Fitting a nanobody to an acidic helix on YoeB

How does a protein grip a surface where negative charges sit beside greasy side chains? Carboxylates give up their water reluctantly and need polar partners in return, while leucines and valines favour nonpolar company. This is the problem posed by a largely helical site on the putative mRNA interferase YoeB from Algoriphagus. The binder is a nanobody of 114 residues.

Target sequence: MIFELFFTEKALKGIDRIKKSGNRKLLVKLEKLLDELEEHPYSGTGKPELLKNNYAGLWSRRLNLEHRLIYSIDAQKVTVTLISANGHYTESSR

Starting nanobody: QVQLVESGGGLVQVGGSLRLSCVVSGSTISTYTMGWYRQAPGKRREMVADIWFGGIIDYAGSVKGRFTISRDNAKKTSYLQMNNVKPEDTGVYYCRLTRLLEYWGQGTQVTVSS

Predicted starting complex, target first:
Amino acid sequence: MIFELFFTEKALKGIDRIKKSGNRKLLVKLEKLLDELEEHPYSGTGKPELLKNNYAGLWSRRLNLEHRLIYSIDAQKVTVTLISANGHYTESSR
Amino acid sequence: QVQLVESGGGLVQVGGSLRLSCVVSGSTISTYTMGWYRQAPGKRREMVADIWFGGIIDYAGSVKGRFTISRDNAKKTSYLQMNNVKPEDTGVYYCRLTRLLEYWGQGTQVTVSS
């Protein structure tokens, strides 16, 4: 089953910052995570995790020690919505 | 590993038709831009057609109205339908896949003869 990906404006801005950073390793990891979200959004690399104290349905995956990909999964519509891709988590806490 | 394999190239007479295919392995394609580029001997590689993941299509002016790009996300394939070909369409045609990174195929030769 292939999930359809959607990107919020915040997610697009975060992805653009990563592209402009020139960090090729980070781009390779992000590419892989996007493919995994389409093919198996609940499992895979980056330690998929359901976030606490957020609205229900928000998930996290680690791009590296500093960057997280935040997304929601709608199993009925077979969609994944990318919420953010940001380095604000650089302090090693979630 | 992402790989792109073009096929369908060959010899075609002026005014004829040819359909190129590009099959992608190692990734999905639904959120990628796919394109076809070509290079004639001694010239720079030039864009022929792009199809964006949202469905927006862009063509080089020299092929508009004659070539049609399409994609099949389920088969991970892009197509370039070449109609009413001209001698200036001769060259190596490359498939391009891009989202965050850029991937290229090895190319397929198209030779237009009278």

Every structure and binding effect here is a model prediction, and none is an experimental finding. Residues are numbered sequentially along each chain, not by an antibody scheme. Each step is compared with the current lead, which at first is the starting design.

The binder's Arg99, in CDR3, forms salt bridges with the target's Glu31, Asp35 and Glu38, hydrogen-bonds to the Glu31 backbone, and rests against Glu31 and Leu34. What does R99V do to binding? It is predicted to impair it severely, and the mutation is dropped. The model finds no convincing placement for the variant, probably because a short, uncharged valine can neither reach nor neutralise the acidic cluster.

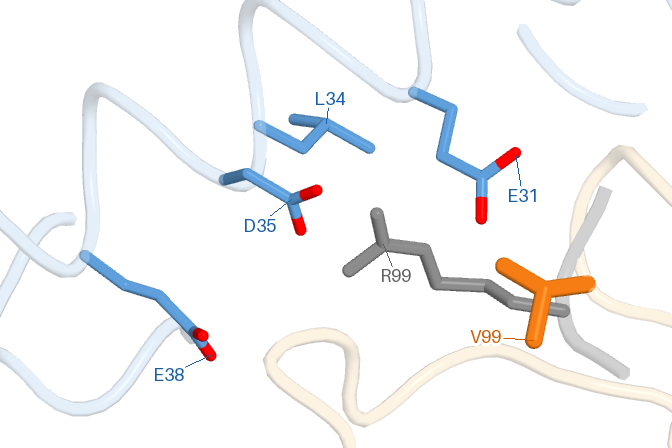
R99V beside the target's Glu31, Leu34, Asp35 and Glu38, with the old side chain gray, the new one orange and target residues blue. Dashes in these pictures mark polar contacts in a single prediction; the text counts only contacts that most of the models share.

The binder's Thr28, in CDR1, hydrogen-bonds to the target's Glu38 and lies against Glu38 and Glu39. With T28E and R99Y together, the latter again replacing the bridging arginine, is binding tightened or loosened? Greatly loosened, by the look of the prediction, so the lead stands. No reliable complex emerges. Adding a negative charge and removing a positive one could both hurt near these acids, but the blame cannot be divided.

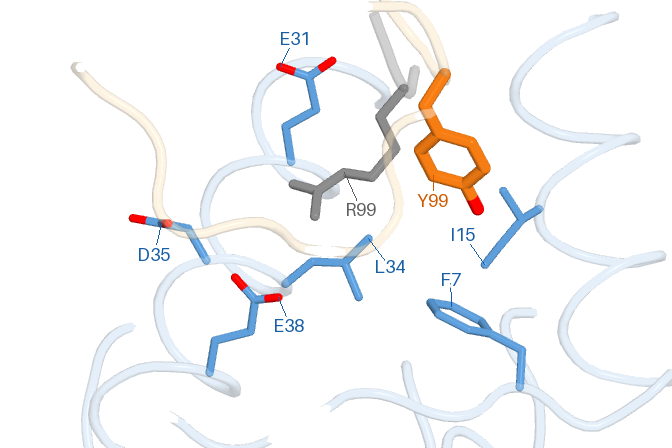
R99Y with the target's Phe7, Ile15, Glu31, Leu34, Asp35 and Glu38.

The binder's Ser30, also in CDR1, hydrogen-bonds to the target's Glu38. What's the verdict on S30R combined with R99K, a change to the residue that bridges the acids? Neutral: predicted binding is about the same, and neither is kept. Arg30 leans on the target's Ile2, while Lys99 touches Glu31 and retains salt bridges only to Asp35 and Glu38. The binder's Thr31 and Tyr32 gain contact with Glu38 and Asp35 respectively, and Thr28 loses its hydrogen bond. Gains and losses may be cancelling.

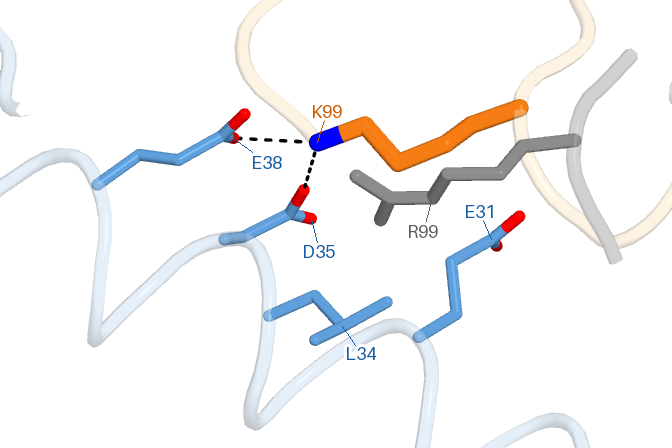
R99K among the target's Glu31, Leu34, Asp35 and Glu38.

The binder's Tyr103, in CDR3, hydrogen-bonds to the target's Glu31. If the current lead acquires Y103F, which way does binding move? Downward, the model says, and the mutation is set aside. The variant's position on the target becomes uncertain. Phenylalanine keeps the ring and lacks only the hydroxyl, which suggests that this hydrogen bond matters.

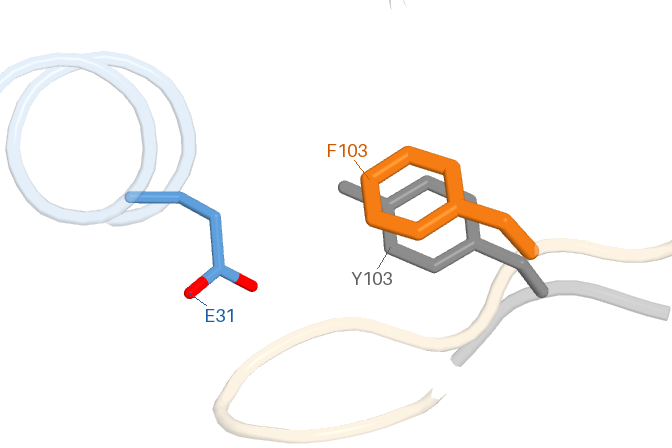
Y103F next to the target's Glu31.

The binder's Tyr32, in CDR1, lies against the target's Glu31 and hydrogen-bonds to Asp35, while Thr28 meets Glu38 and Glu39. Is T28H with Y32L a help, a hindrance or neither? A large predicted hindrance, so the lead is unchanged. The model cannot settle on an arrangement. Both mutations remove a hydroxyl from beside a carboxylate, a plausible cause, though either could be responsible.

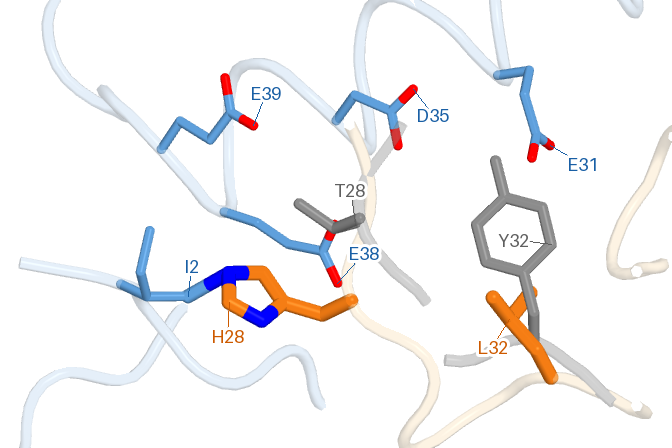
T28H and Y32L with the target's Ile2, Glu31, Asp35, Glu38 and Glu39.

The binder's Leu100, in CDR3, nestles against the target's Lys19, Leu30 and Glu31. How does L100G affect binding? It is expected to weaken it sharply and is discarded. No trustworthy binding mode remains. Glycine presumably leaves bare the nonpolar surface that leucine covers, and it may also make the loop floppier.

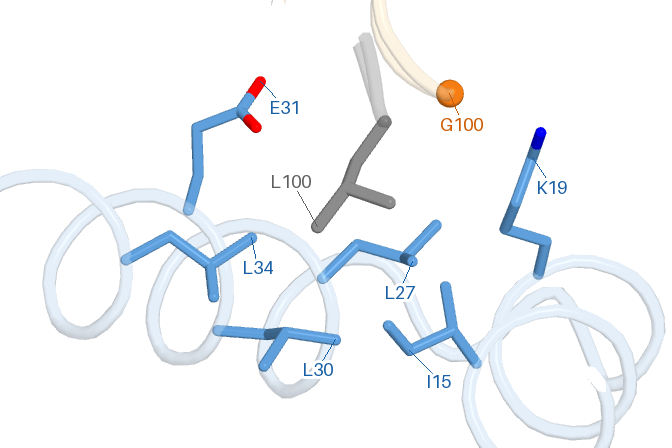
L100G laid onto the earlier design's pose, with the target's Ile15, Lys19, Leu27, Leu30, Glu31 and Leu34.

The binder's Thr31, in CDR1, rests on the target's Leu5, a strand residue. Does T31S tighten or loosen the grip? It tightens it in the model, and this variant becomes the current lead. Ser31 hydrogen-bonds to the target's Glu38 through both backbone and side chain, while Ser30 gives up its own bond to that residue. The binder's Thr28 now touches Asp35, and Leu100 reaches Leu34. Shedding a methyl group seems to let the loop sit better around Glu38.

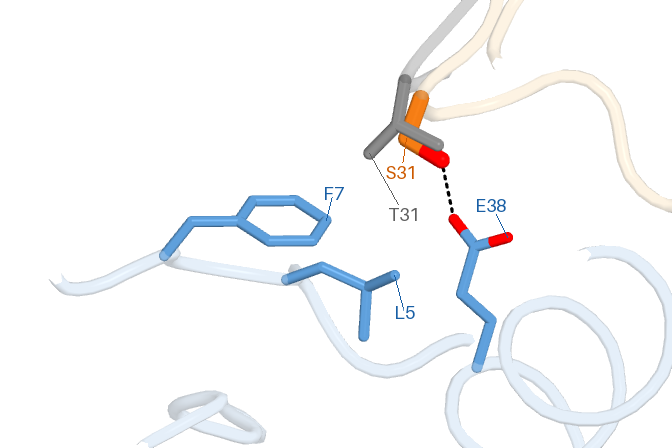
T31S with the target's Leu5, Phe7 and Glu38.

The binder's Ile29, in CDR1, has no lasting contact with the target, and Ser30 now only grazes the target's Ile2 and Glu38. What should we make of I29V with S30G? They are favourable: computed binding improves, and both join T31S in the lead. Val29 still makes no regular contact and Gly30 just brushes Glu38, but Ser31 gains contact with the target's Leu5. Smaller residues may help the loop settle, although neither mutation can be credited alone.

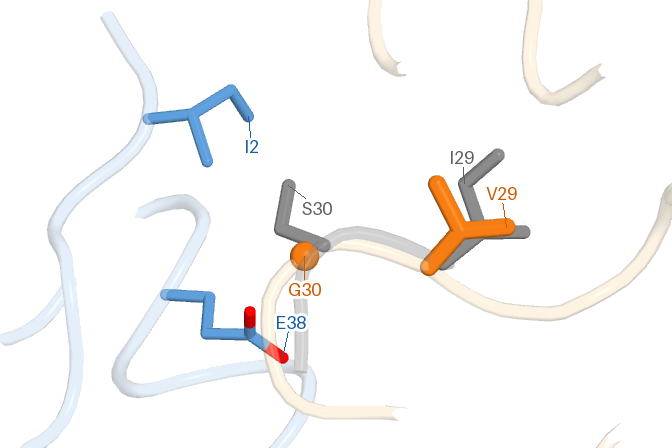
S30G and I29V near the target's Ile2 and Glu38.

The binder's Phe53, in CDR2, has no consistent contact with the target. Where would F53S send binding? Upward, according to the prediction, and it is carried forward into the lead. Ser53 makes no consistent contact either, so the contacts do not explain the gain.

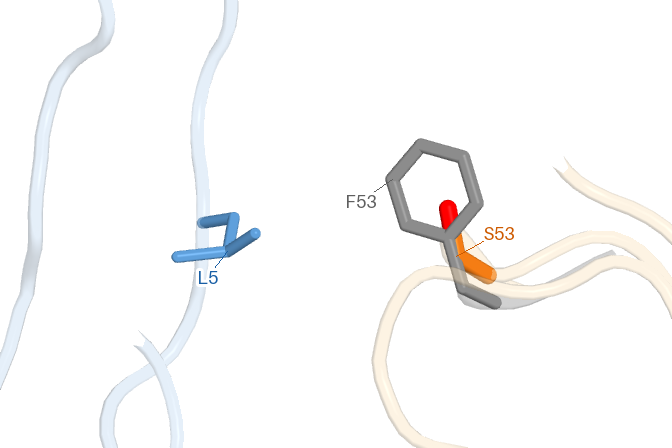
F53S with the target's Leu5.

In the current lead, the binder's Thr28 hydrogen-bonds to the target's Asp35 and Glu38, and sits against both as well as Glu39. Does T28N help, hinder or do neither? It hinders predicted binding and is not adopted. Asn28 instead touches the target's Ile2 and hydrogen-bonds to Glu39, and Ser31 loses its backbone bond to Glu38. Polarity alone is apparently insufficient, since the longer amide does not reproduce threonine's bonding geometry.

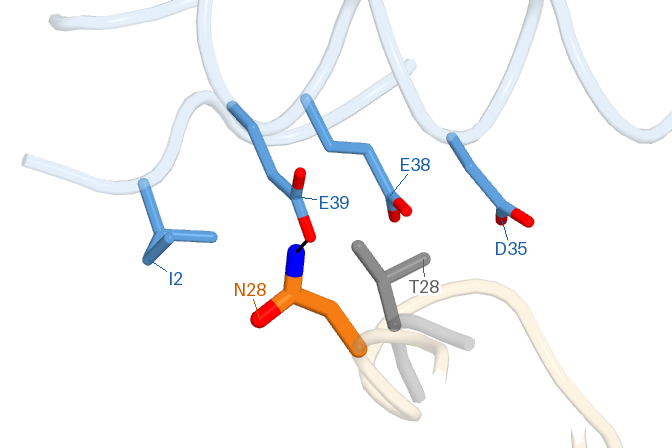
T28N with the target's Ile2, Asp35, Glu38 and Glu39.

What does T28I do, in place of that same threonine and its bonds to the target's Asp35 and Glu38? It impairs modelled binding heavily, and threonine stays. The variant has no dependable docking position. Isoleucine keeps threonine's branching but has no hydroxyl, so it probably crowds the carboxylates without offering them a partner.

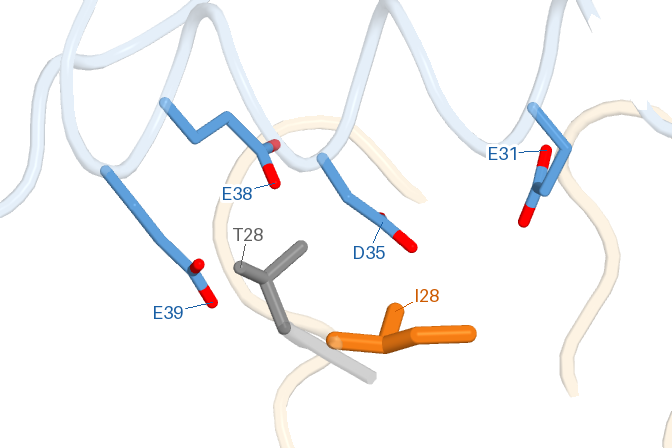
T28I with the target's Glu31, Asp35, Glu38 and Glu39.

The binder's Ser31 touches the target's Leu5 and holds Glu38 by backbone and side chain. With S31P, is binding tighter or looser? Much looser, the model suggests, and the lead keeps its serine. No credible complex is found. Proline has neither a backbone NH nor a hydroxyl to donate to Glu38, and its ring may also distort the loop.

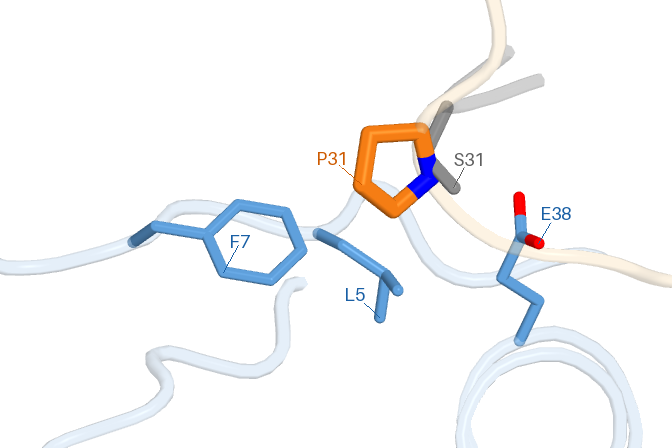
S31P laid onto the earlier design's pose, with the target's Leu5, Phe7 and Glu38.

The binder's Arg99 still bridges the target's Glu31, Asp35 and Glu38. What's the verdict on R99H? Strongly unfavourable, with much weaker predicted binding, so it is rejected. The model cannot place this variant with any assurance. Histidine is shorter than arginine and mostly uncharged at neutral pH, which likely leaves the acids poorly compensated.

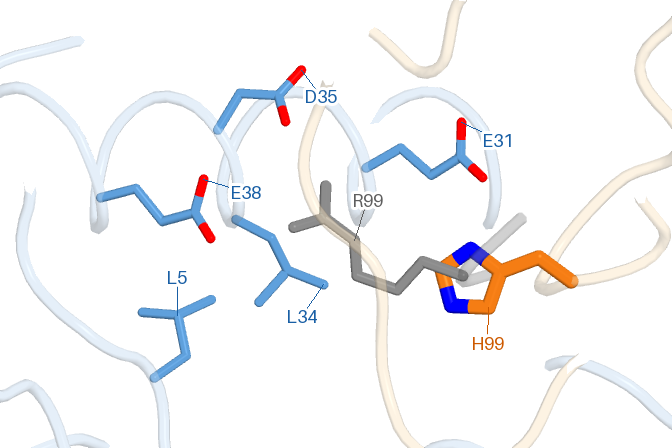
R99H with the target's Leu5, Glu31, Leu34, Asp35 and Glu38.

The binder's Leu101, in CDR3, lies on the target's Leu27 and Val28, and its backbone hydrogen-bonds to Glu31. If the lead takes L101H along with T28R, replacing the threonine bonded to Asp35 and Glu38, which way does binding go? Steeply downward in the model, and both are dropped. The way the proteins meet is left unresolved. Histidine may be too polar for the greasy patch, or arginine too bulky despite its suitable charge; this step cannot say which.

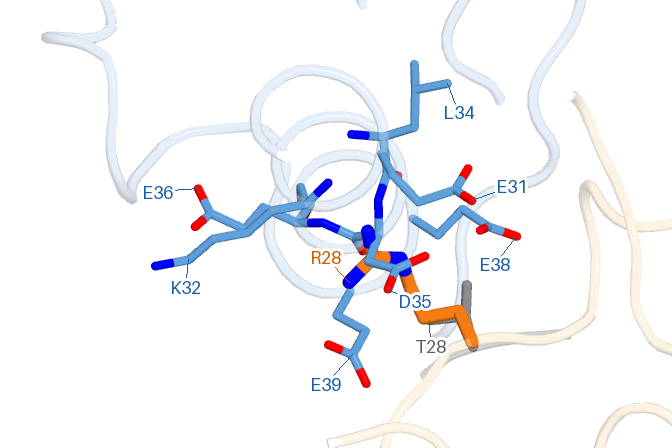
T28R laid onto the earlier design's pose, with target residues including Glu31, Asp35, Glu38 and Glu39.

Is R99K by itself a help, a hindrance or neither, in place of the arginine that spans the target's acids and touches Leu34? A major hindrance, as computed, so arginine remains. Lys99 touches the target's Glu31 but forms a salt bridge only with Asp35. The binder's Ser31 loses its Leu5 contact and its backbone bond to Glu38, and Tyr32 slips off Glu31. New contacts from Leu100 to the target's Ile15, and from Leu101 and Tyr103 to Glu31, evidently do not compensate. Lysine's compact amine probably cannot span the acids as arginine's broad guanidinium does. The earlier neutral result came with S30R and a different CDR1, so tolerance of lysine seems to depend on its surroundings.

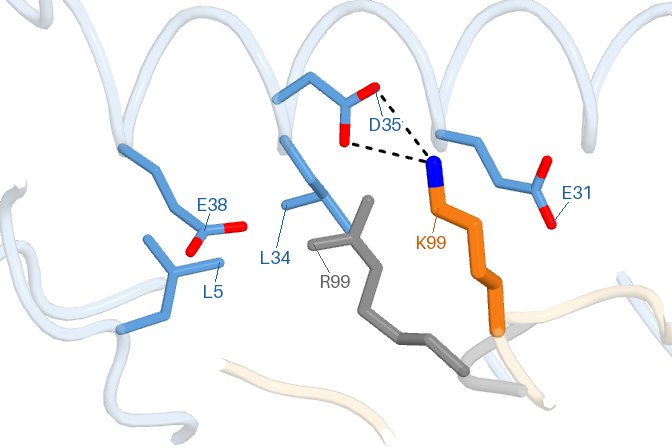
R99K with the target's Leu5, Glu31, Leu34, Asp35 and Glu38.

The binder's Gly30 only skims the target's Glu38. What does G30H do to binding? It leaves predicted binding essentially unchanged, and the lead keeps glycine. His30 rests on the target's Ile2, while Ser31 loses touch with Leu5. One small contact appears to be traded for another.

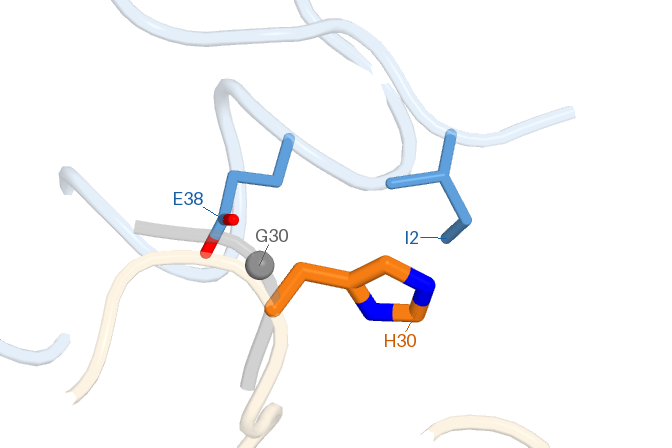
G30H with the target's Ile2 and Glu38.

The binder's Tyr32 still lies on the target's Glu31 and hydrogen-bonds to Asp35. Is binding tightened or loosened by Y32S? Loosened considerably, going by the model, and the mutation is not kept. Ser32 makes no sustained contact, and Tyr103 loses its bond to Glu31. The backbones of the binder's Thr28 and Gly30 gain bonds to Asp35 and Glu38 respectively, and Leu101 gains contact with Glu31, but these do not make up the loss. The hydroxyl seems to need tyrosine's ring to carry it to the target.

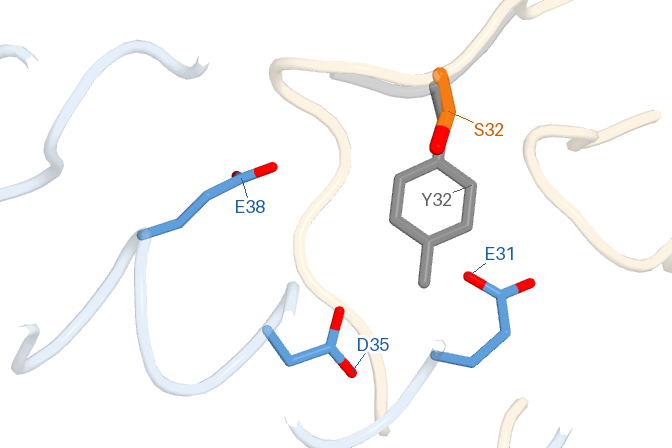
Y32S with the target's Glu31, Asp35 and Glu38.

The best design overall carries I29V, S30G, T31S and F53S. Its predicted binding is far better than that of the starting nanobody, and its interface is modelled with confidence.

Final nanobody: QVQLVESGGGLVQVGGSLRLSCVVSGSTVGSYTMGWYRQAPGKRREMVADIWSGGIIDYAGSVKGRFTISRDNAKKTSYLQMNNVKPEDTGVYYCRLTRLLEYWGQGTQVTVSS

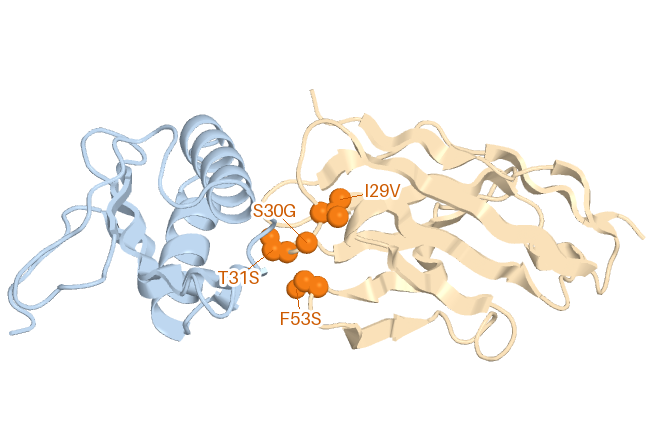
The whole final complex, with the target pale blue, the binder pale orange and the side chains that differ from the start as orange spheres.

So what does this target want? The predictions favour an arginine at binder position 99, spanning the target's Glu31, Asp35 and Glu38, surrounded by precisely placed hydroxyls: Thr28 for Asp35 and Glu38, Ser31 for Glu38, Tyr32 for Asp35 and Tyr103 for Glu31. They also favour nonpolar cover beside the acids, with the binder's Leu100 against the target's Lys19, Leu30 and Leu34, and Leu101 against Leu27 and Val28, though Leu101 is never changed alone. Binder position 30 appears tolerant, while valine at 29 (tested only with Gly30) and serine at 53 belong to the best design without steadily touching the target.

The predictions argue against replacing Arg99, even with lysine alone, and against removing or displacing those hydroxyls, putting proline at 31, or stripping the side chain from 100. Matching the charge of this site appears to be only part of the task, because each donor must also reach its carboxylate.